Mutating a nanobody against a PIN domain protein

The target is a PIN domain-containing protein from Bacteroidales.

Target sequence: MKHYFVDTNVVIDMLADREGYADAACELFDAAGRGEVHLSICALSYSTIYYILRKYAGKENAISSLRDLTDYVSILPVDAEVIRKALYSEFSDYEDAIQHYAALQDASVEGIITRNIKDYEAVI

Starting nanobody, numbered sequentially along the chain: QVQLQESGGGLVQPGGSLRLSCAASGFTSSFRYYYWVRQAPEKGLEWVSTIHRSGSSTFYKDSVKGRFTVSRDNAKNTLYLQMNSLKPEDAAQYYCARLNIYSGDGWYRGQGTQVTVSS

Co-folded model of the target and the binder:
């Protein structure tokens, strides 16, 4: 079974039903729910998703959405080493750097899934 | 392409009831959450309630808890909002919606249906 790390933006596209992206994101998470693929996300993504969803539909909806998400993904930790590696990296986006180094903690991760097809050529 | 069409609005007296409907077409099995939002004249959009596509979880703005009930008919892909004990402050254009944080006001919605509450 393939194991992929999922960029925060892909999760947001599914939860926010973004036109042009939401269908593909939903198919990916449905495949994970069927056990056809293993998905992981960064622990920091939960904080980002919470603040986005709470802004529109309040705290209870945001927490429920995150609970539902947890049935489909494994959560990879963000510790001091991940943070330090991200700070001294050449990534232009710090949150992308954090996700990259969080993904590297699990050797079974085969790639990073993002909206941009070019980003499937992940550094891992 | 998802299309959302609201219906069931009307004029009621304070304390009255209405049931709003939302027909969804297109790839509705991809939605995880359906929302009701509303807009009073010259006001911004206000979230009212949320239901999971399975029907397993419902959420309400505090001011409507106990008075409004969101529900779904799985066979018809139809969303309902039962509104009881209506108050003048509930008067608004009501929309069923999906969250779209990448667009202007954050909601993809239909044309809406008007709810008017007057004595």
């Amino acid at each position: 079974m393939k194991h992929y790390f999922v960029d925060t933006n892909v999760v947001i596209d599914m939860l926010a039903d973004r036109e042009g992206y939401a269908d593909a994101a939903c198919e990916l998470f449905d495949a994970a729910g069927r056990g056809e693929v293993h998905l992981s996300i960064c622990a920091l993504s939960y904080s980002t998703i919470y603040y986005i969803l709470r802004k529109y539909a309040g705290k209870e909806n945001a927490i429920s959405s995150l609970r539902d998400l947890t049935d489909y993904v494994s959560i990879l930790p963000v510790d001091a080493e991940v943070i330090r590696k991200a700070l001294y990296s050449e990534f232009s986006d710090y949150e992308d750097a954090i996700q990259h180094y969080a993904a590297l903690q699990d050797a079974s991760v085969e790639g990073i899934i993002t909206r941009n097809i070019k980003d499937y050529e992940a550094v891992i | 392409q998802v299309q959302l069409q609201e219906s069931g609005g009307g004029l009621v007296q304070p304390g009255g009831s209405l049931r709003l409907s939302c027909a969804a077409s297109g790839f509705t099995s991809s939605f995880r959450y359906y929302y009701w939002v509303r807009q009073a004249p010259e006001k911004g959009l206000e979230w009212v309630s949320t239901i999971h596509r399975s029907g397993s979880s419902t959420f309400y703005k505090d001011s409507v808890k106990g008075r409004f009930t969101v529900s779904r008919d799985n066979a018809k892909n139809t969303l309902y909002l039962q509104m009881n004990s209506l108050k003048p402050e509930d008067a608004a254009q009501y929309y069923c919606a999906r969250l779209n944080i990448y667009s202007g006001d954050g909601w993809y919605r239909g044309q809406g249906t008007q709810v008017t509450v007057s004595s």

All structures and binding effects described here are computed rather than measured, so however plausible, they remain predictions.

What happens if L99Y and W107V are made together in the nanobody's CDR3 loop, where Leu99 rests against the target's Ala16 and Tyr56, and Trp107 also meets that tyrosine? Computed binding goes down, so the starting design remains the parent, the best design so far, on which the next step builds. The variant has no reliable pose. Packing around target Tyr56 probably suffers, though neither mutation can be blamed alone.

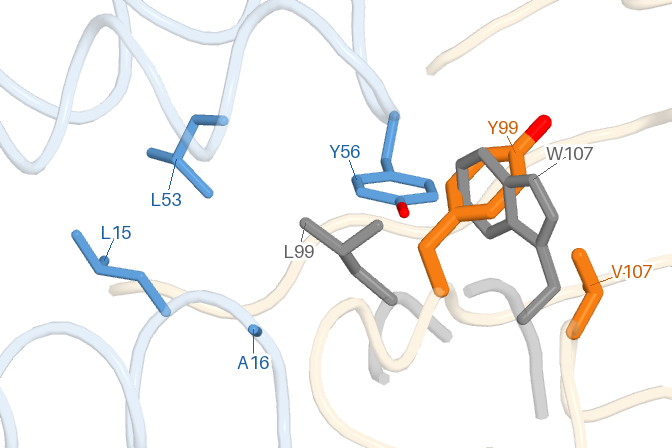
L99Y and W107V near target Ala16 and Tyr56, with old side chains in gray, new ones in orange and target residues in blue. Each close-up shows one of several predicted models, with close polar atoms joined by dashes; the description keeps to bonds found in a majority of the models.

Binder Tyr102 hydrogen-bonds to the target's Asp13 and Arg115 and lies against its Arg18, while binder Gly104 has no lasting contact. How do Y102D and G104D fare together? Computed binding is essentially unchanged, and the parent is kept. Asp102 forms a salt bridge with target Arg18, and Asp104 finds no steady partner. The new charge pair may roughly offset what the tyrosine supplied.

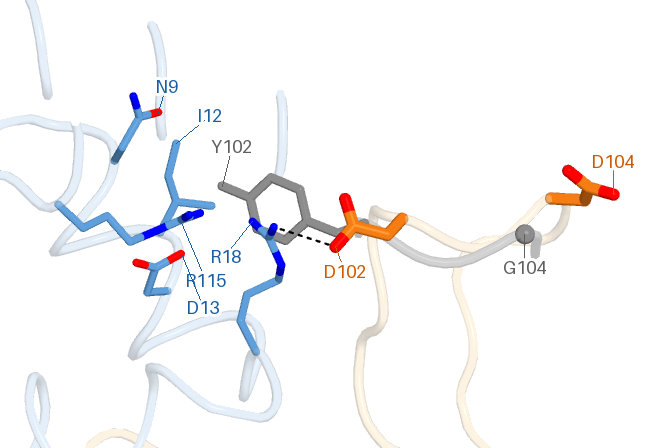
Y102D and G104D, shown with target Asp13, Arg18 and Arg115.

In CDR1, Phe27 only grazes the target's Asp23. What does F27E do? It is disfavored by the calculation, and no dependable pose emerges. So faint a contact explains little, but glutamate might repel the aspartate, or the phenyl ring might have supported the loop's shape.

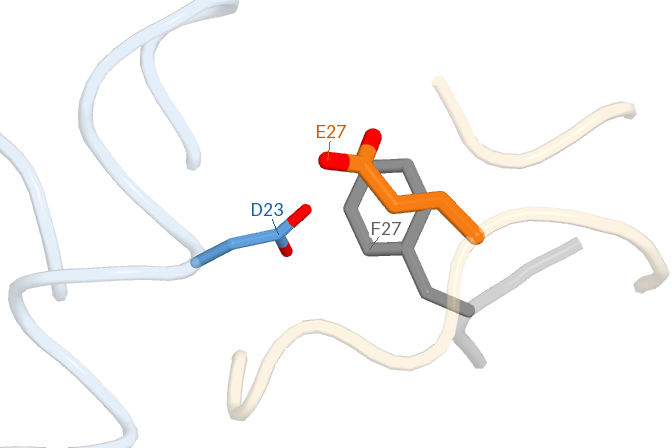
F27E near target Asp23, with the variant overlaid on the parent's pose.

What about I101M, at a CDR3 isoleucine nestled among the target's Ile12, Ala16, Ile52 and Tyr56? This mutation is computed to be unfavorable, and the binder's placement becomes uncertain. Both side chains are hydrophobic, so shape is the likely issue: branched isoleucine may fill this patch better than the longer, more flexible methionine.

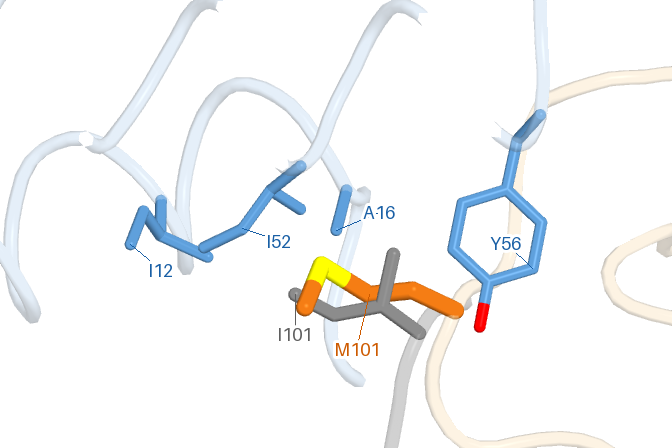
I101M among target Ile12, Ala16, Ile52 and Tyr56.

The binder's Tyr35, in CDR1, touches target Ala57. What follows when Y35F removes just its hydroxyl? Computed binding drops, leaving no trustworthy pose to inspect. The parent's contacts do not explain this, since the hydroxyl makes no steady hydrogen bond to the target.

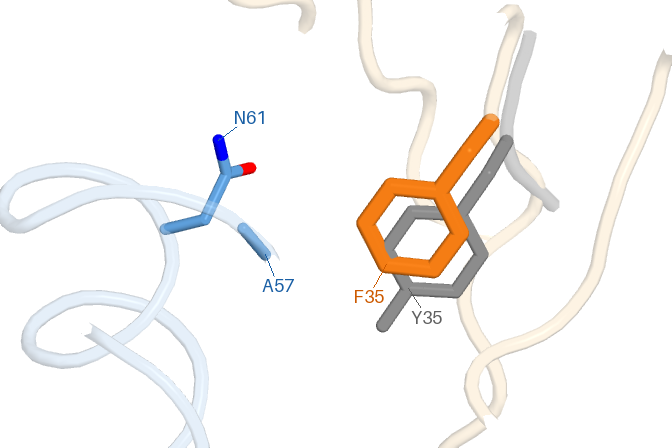
Y35F beside target Ala57 and Asn61.

Arg53 in CDR2 has no steady hold on the target. Does R53Y make a difference? Computed binding goes up sharply, and this variant becomes the parent. Tyr53 has no steady contact either, although binder Thr50 gains a hydrogen bond to target Asn61. The contacts hardly account for so large an effect; perhaps the tyrosine helps the loop settle against the target.

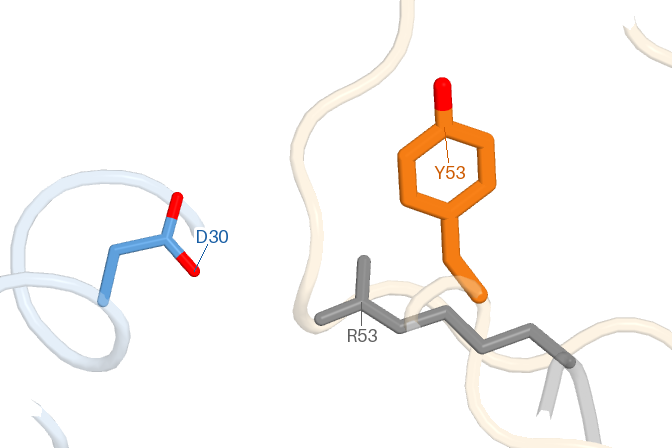
R53Y, shown with target Asp30.

In this parent, Phe59 of CDR2 lies across the target's Ser64, Ser65 and Asp68. How does adding a hydroxyl through F59Y play out? The calculation strongly disfavors it. Tyr59 keeps only target Ser64, and the framework's Trp47 loses its packing with target Ala57. Even among polar neighbors a hydroxyl needs room, and this one may push the ring out of place.

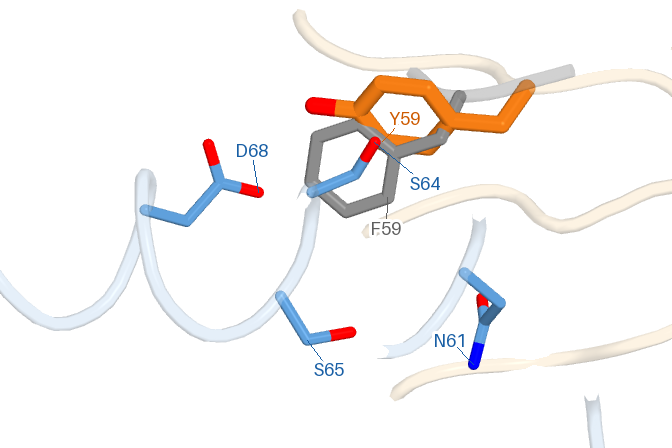
F59Y alongside target Asn61, Ser64, Ser65 and Asp68.

And W107M, replacing the CDR3 tryptophan that now covers the target's Tyr56 and Ala57? Computed binding falls steeply, and the complex cannot be modelled with confidence. This step changes position 107 alone, and it suggests that the broad, flat indole offers a packing surface that a slender hydrophobic chain cannot match.

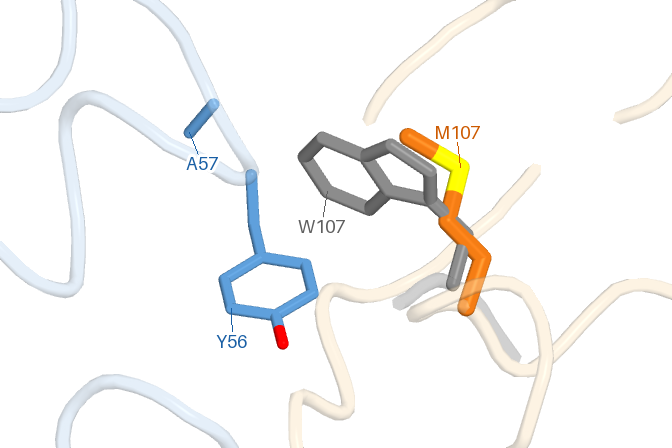
W107M next to target Tyr56 and Ala57.

Next door in the binder, Gly106 just brushes target Tyr56. What comes of giving it a side chain with G106H? The mutation is computed to be unfavorable. His106 packs against target Tyr56 and hydrogen-bonds to its backbone, and binder Leu99 reaches target Ala57. However, the binder's Trp47, Arg98 and Trp107 lose their packing with the target's Ala57, Asp17 and Tyr56, respectively. The new contacts seem to be worth less than those they displace.

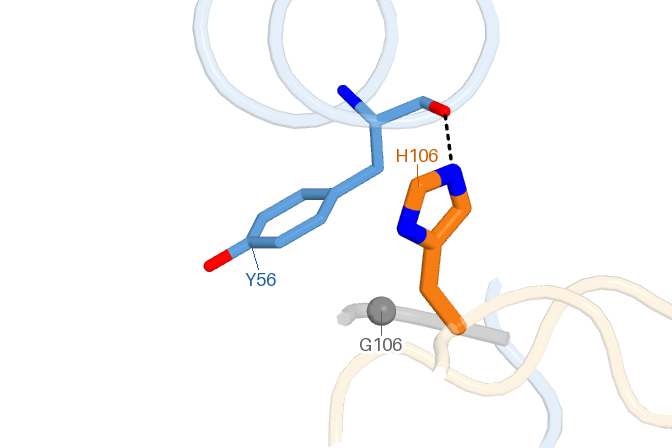
G106H beside target Tyr56.

Arg32 in CDR1 forms salt bridges with the target's Asp17 and Asp23 and touches its Cys26. Which way does R32Y move things? Computed binding rises, and the mutation joins R53Y in the parent. The binder shifts, with Tyr32 lying against target Met14, Leu15 and Cys26. Hydrogen bonds appear from the backbone of binder Ser30 to target Asp23 and from binder Tyr53 to target Asp30, while binder Phe31 leaves target Phe29 and Tyr72. Covering nonpolar surface plausibly outweighs salt bridges that must compete with water.

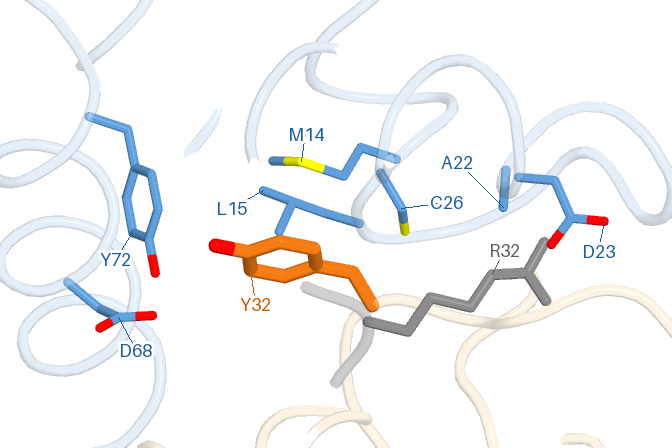
R32Y with target Met14, Leu15, Asp23 and Cys26.

What if S29F, at a CDR1 serine that skims target Asp23, is paired with W107L, at the tryptophan over target Tyr56 and Ala57? The pair is heavily disfavored by the calculation and yields no convincing pose. Losing the indole could be enough, as W107M suggests, so the effect of S29F itself stays unknown.

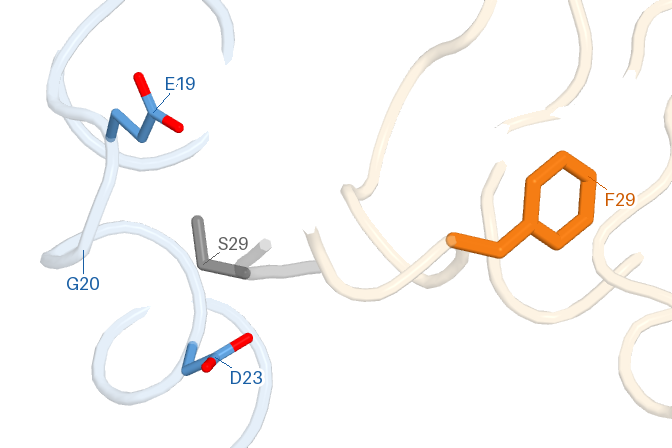
S29F near target Glu19, Gly20 and Asp23, with the variant superimposed on the parent's pose.

Thr50 in CDR2 hydrogen-bonds to target Asn61. How does a longer polar side chain fare in T50Q? Computed binding goes down a long way. Gln50 touches the target's Asn61 and hydrogen-bonds to its Ser64 and Ser65, but the pose moves. Binder Phe31 picks up target Met14, Phe29 and Tyr72, while binder Tyr32 loses target Met14 and Leu15, and binder Ser30 loses its backbone bond. Making room for glutamine apparently unseats CDR1.

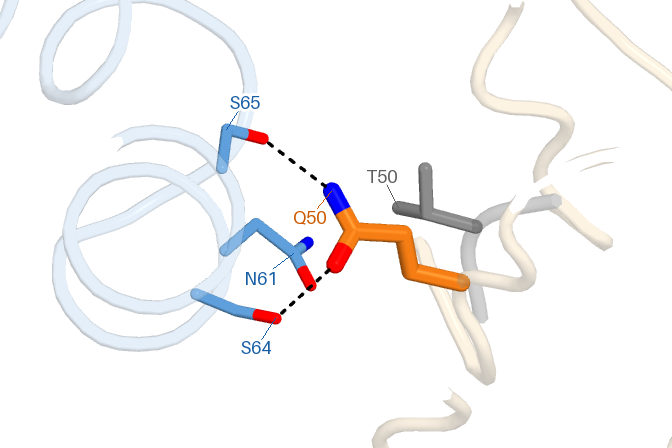
T50Q facing target Asn61, Ser64 and Ser65.

Binder Tyr53 now touches target Cys26 and bonds to target Asp30, while binder Phe59 still spans target Ser64, Ser65 and Asp68. What happens with Y53N and F59N together? They are computed to be highly unfavorable. Asn53 holds nothing steadily; Asn59 meets the target's Glu60 and hydrogen-bonds to its Asn61 and Ser64. In the shifted pose, binder Ser29 and Ser30 bond to target Asp30, and binder Tyr32 comes off target Met14 and Leu15. The polar contacts probably cannot replace aromatic packing, though the two mutations' shares cannot be separated.

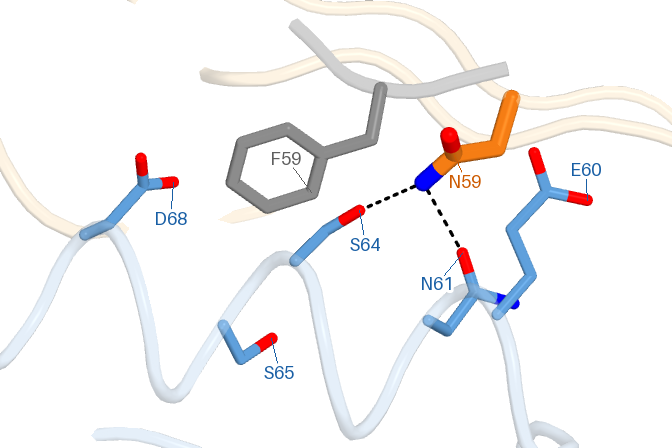
F59N with target Glu60, Asn61, Ser64, Ser65 and Asp68.

Back in CDR1, Phe31 rests on target Ala22, and Tyr34 has no regular target partner. What do F31Y and Y34M bring? The calculation favors the pair, and both enter the parent. Tyr31 contacts target Ala22 and Asp23, while Met34 makes no lasting contact. Binder Tyr32 trades target Met14 and Leu15 for Asp17 and Ala22, binder Tyr33 picks up target Met14, and binder Ser30 gives up its backbone bond. The loop may fit better as a whole, but neither mutation can claim that alone.

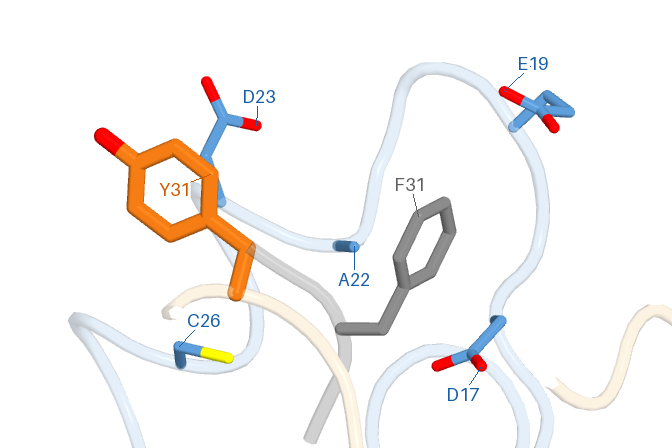
F31Y near target Asp17, Glu19, Ala22, Asp23 and Cys26.

Binder Tyr53 now packs against the target's Met14, Cys26 and Asp30, hydrogen-bonding to that aspartate and to the cysteine's backbone. What is the effect of Y53L? Computed binding plunges, with no well-defined pose. Leucine is hydrophobic but shorter and has no hydroxyl, so it presumably cannot reproduce this mix of packing and hydrogen bonding.

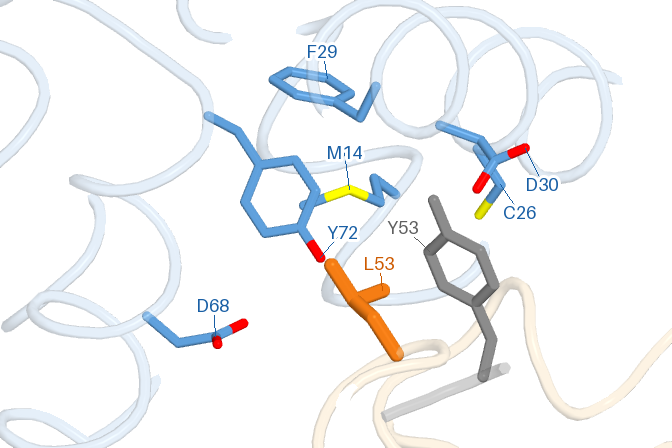
Y53L among target Met14, Cys26, Phe29 and Asp30.

How about Y32L with Y108F, when CDR1's Tyr32 lies against target Asp17 and Ala22, and CDR3's Tyr108 hydrogen-bonds to target Glu19? This step is strongly disfavored by the calculation. Leu32 retains only target Asp17, and Phe108 has no steady contact, although binder Tyr35 gains a hydrogen bond to the backbone of target Leu15. Reduced packing, the missing bond to target Glu19, or both could be responsible.

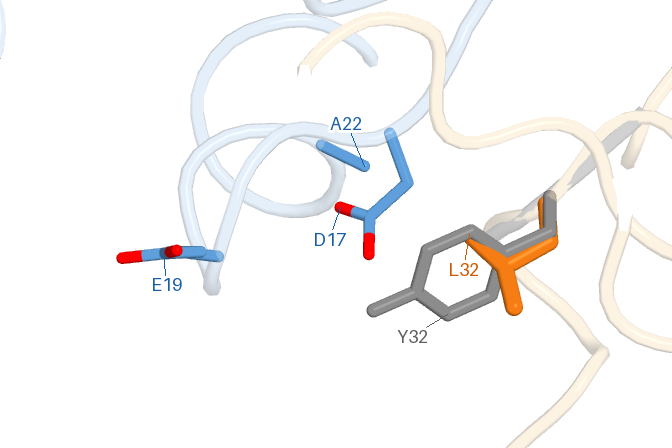
Y32L beside target Asp17, Glu19 and Ala22.

Leu99 in CDR3 still sits against target Ala16 and Tyr56. Where does L99T lead? Computed binding goes down markedly, and the pose is left in doubt. Threonine is probably too short and polar for this spot. The larger tyrosine was also disfavored, albeit alongside W107V, which is consistent with a preference for a medium-sized hydrophobic residue.

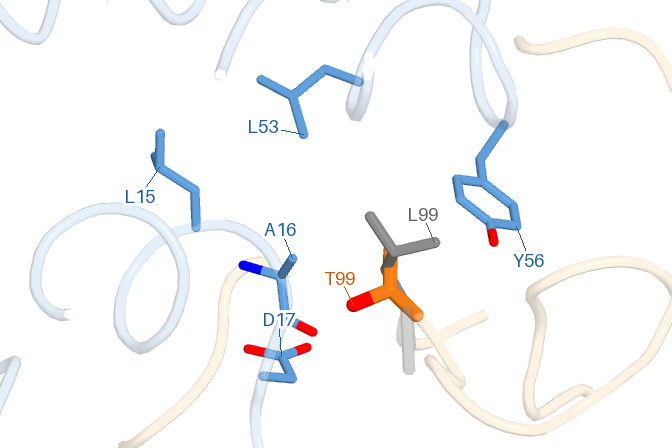
L99T near target Ala16, Leu53 and Tyr56, with the variant placed on the parent's pose.

Binder Tyr35 lightly brushes target Leu15, Ala57 and Asn61, and binder Tyr53 engages target Met14, Cys26 and Asp30. What results from combining Y35F and Y53W? The combination is computed to be very unfavorable and gives no reliable pose. Tryptophan may be too bulky to mimic the tyrosine's bonding, but Y35F was disfavored alone in an earlier parent, so the blame may be shared.

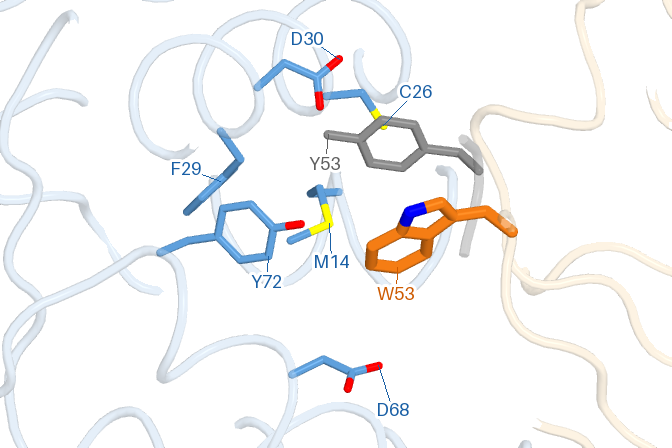
Y53W with target Met14, Cys26, Phe29 and Asp30.

The best design of the series carries F31Y, R32Y, Y34M and R53Y. Its computed binding is far above that of the start, and its interface is predicted with confidence.

Its sequence: QVQLQESGGGLVQPGGSLRLSCAASGFTSSYYYMYWVRQAPEKGLEWVSTIHYSGSSTFYKDSVKGRFTVSRDNAKNTLYLQMNSLKPEDAAQYYCARLNIYSGDGWYRGQGTQVTVSS

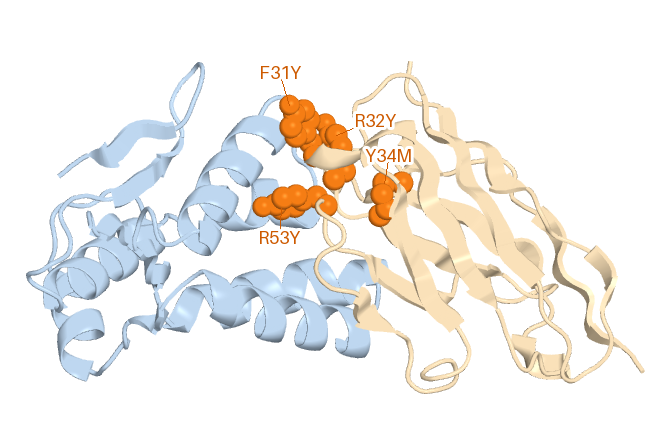
The whole final complex, with the target in pale blue, the binder in pale orange and the side chains from F31Y, R32Y, Y34M and R53Y as orange spheres.

So what does this target want from a binder? The predictions favor tyrosines facing its mixed nonpolar and acidic surface from Met14 to Asp30. Single mutations support binder Tyr53 and Tyr32, while Tyr31 is supported only together with Met34. Binder Tyr33 adds packing there, and binder Arg98 and Tyr108 engage target Glu19.

Around the target's Ala16, Ile52, Tyr56 and Ala57, the predictions favor closely fitted hydrophobic residues in CDR3: leucine at 99, branched isoleucine at 101 and a broad tryptophan at 107. Along the target helix bearing Asn61 to Asp68, they favor a short hydrogen-bonding threonine at binder position 50 and a plain phenyl ring at 59.

They weigh against shrinking the binder's aromatic anchors, enlarging positions 50, 59 or 106, placing glutamate at 27 and removing the hydroxyl at 35. A new hydrogen bond appears to be a poor trade in computed binding when it disturbs packing elsewhere.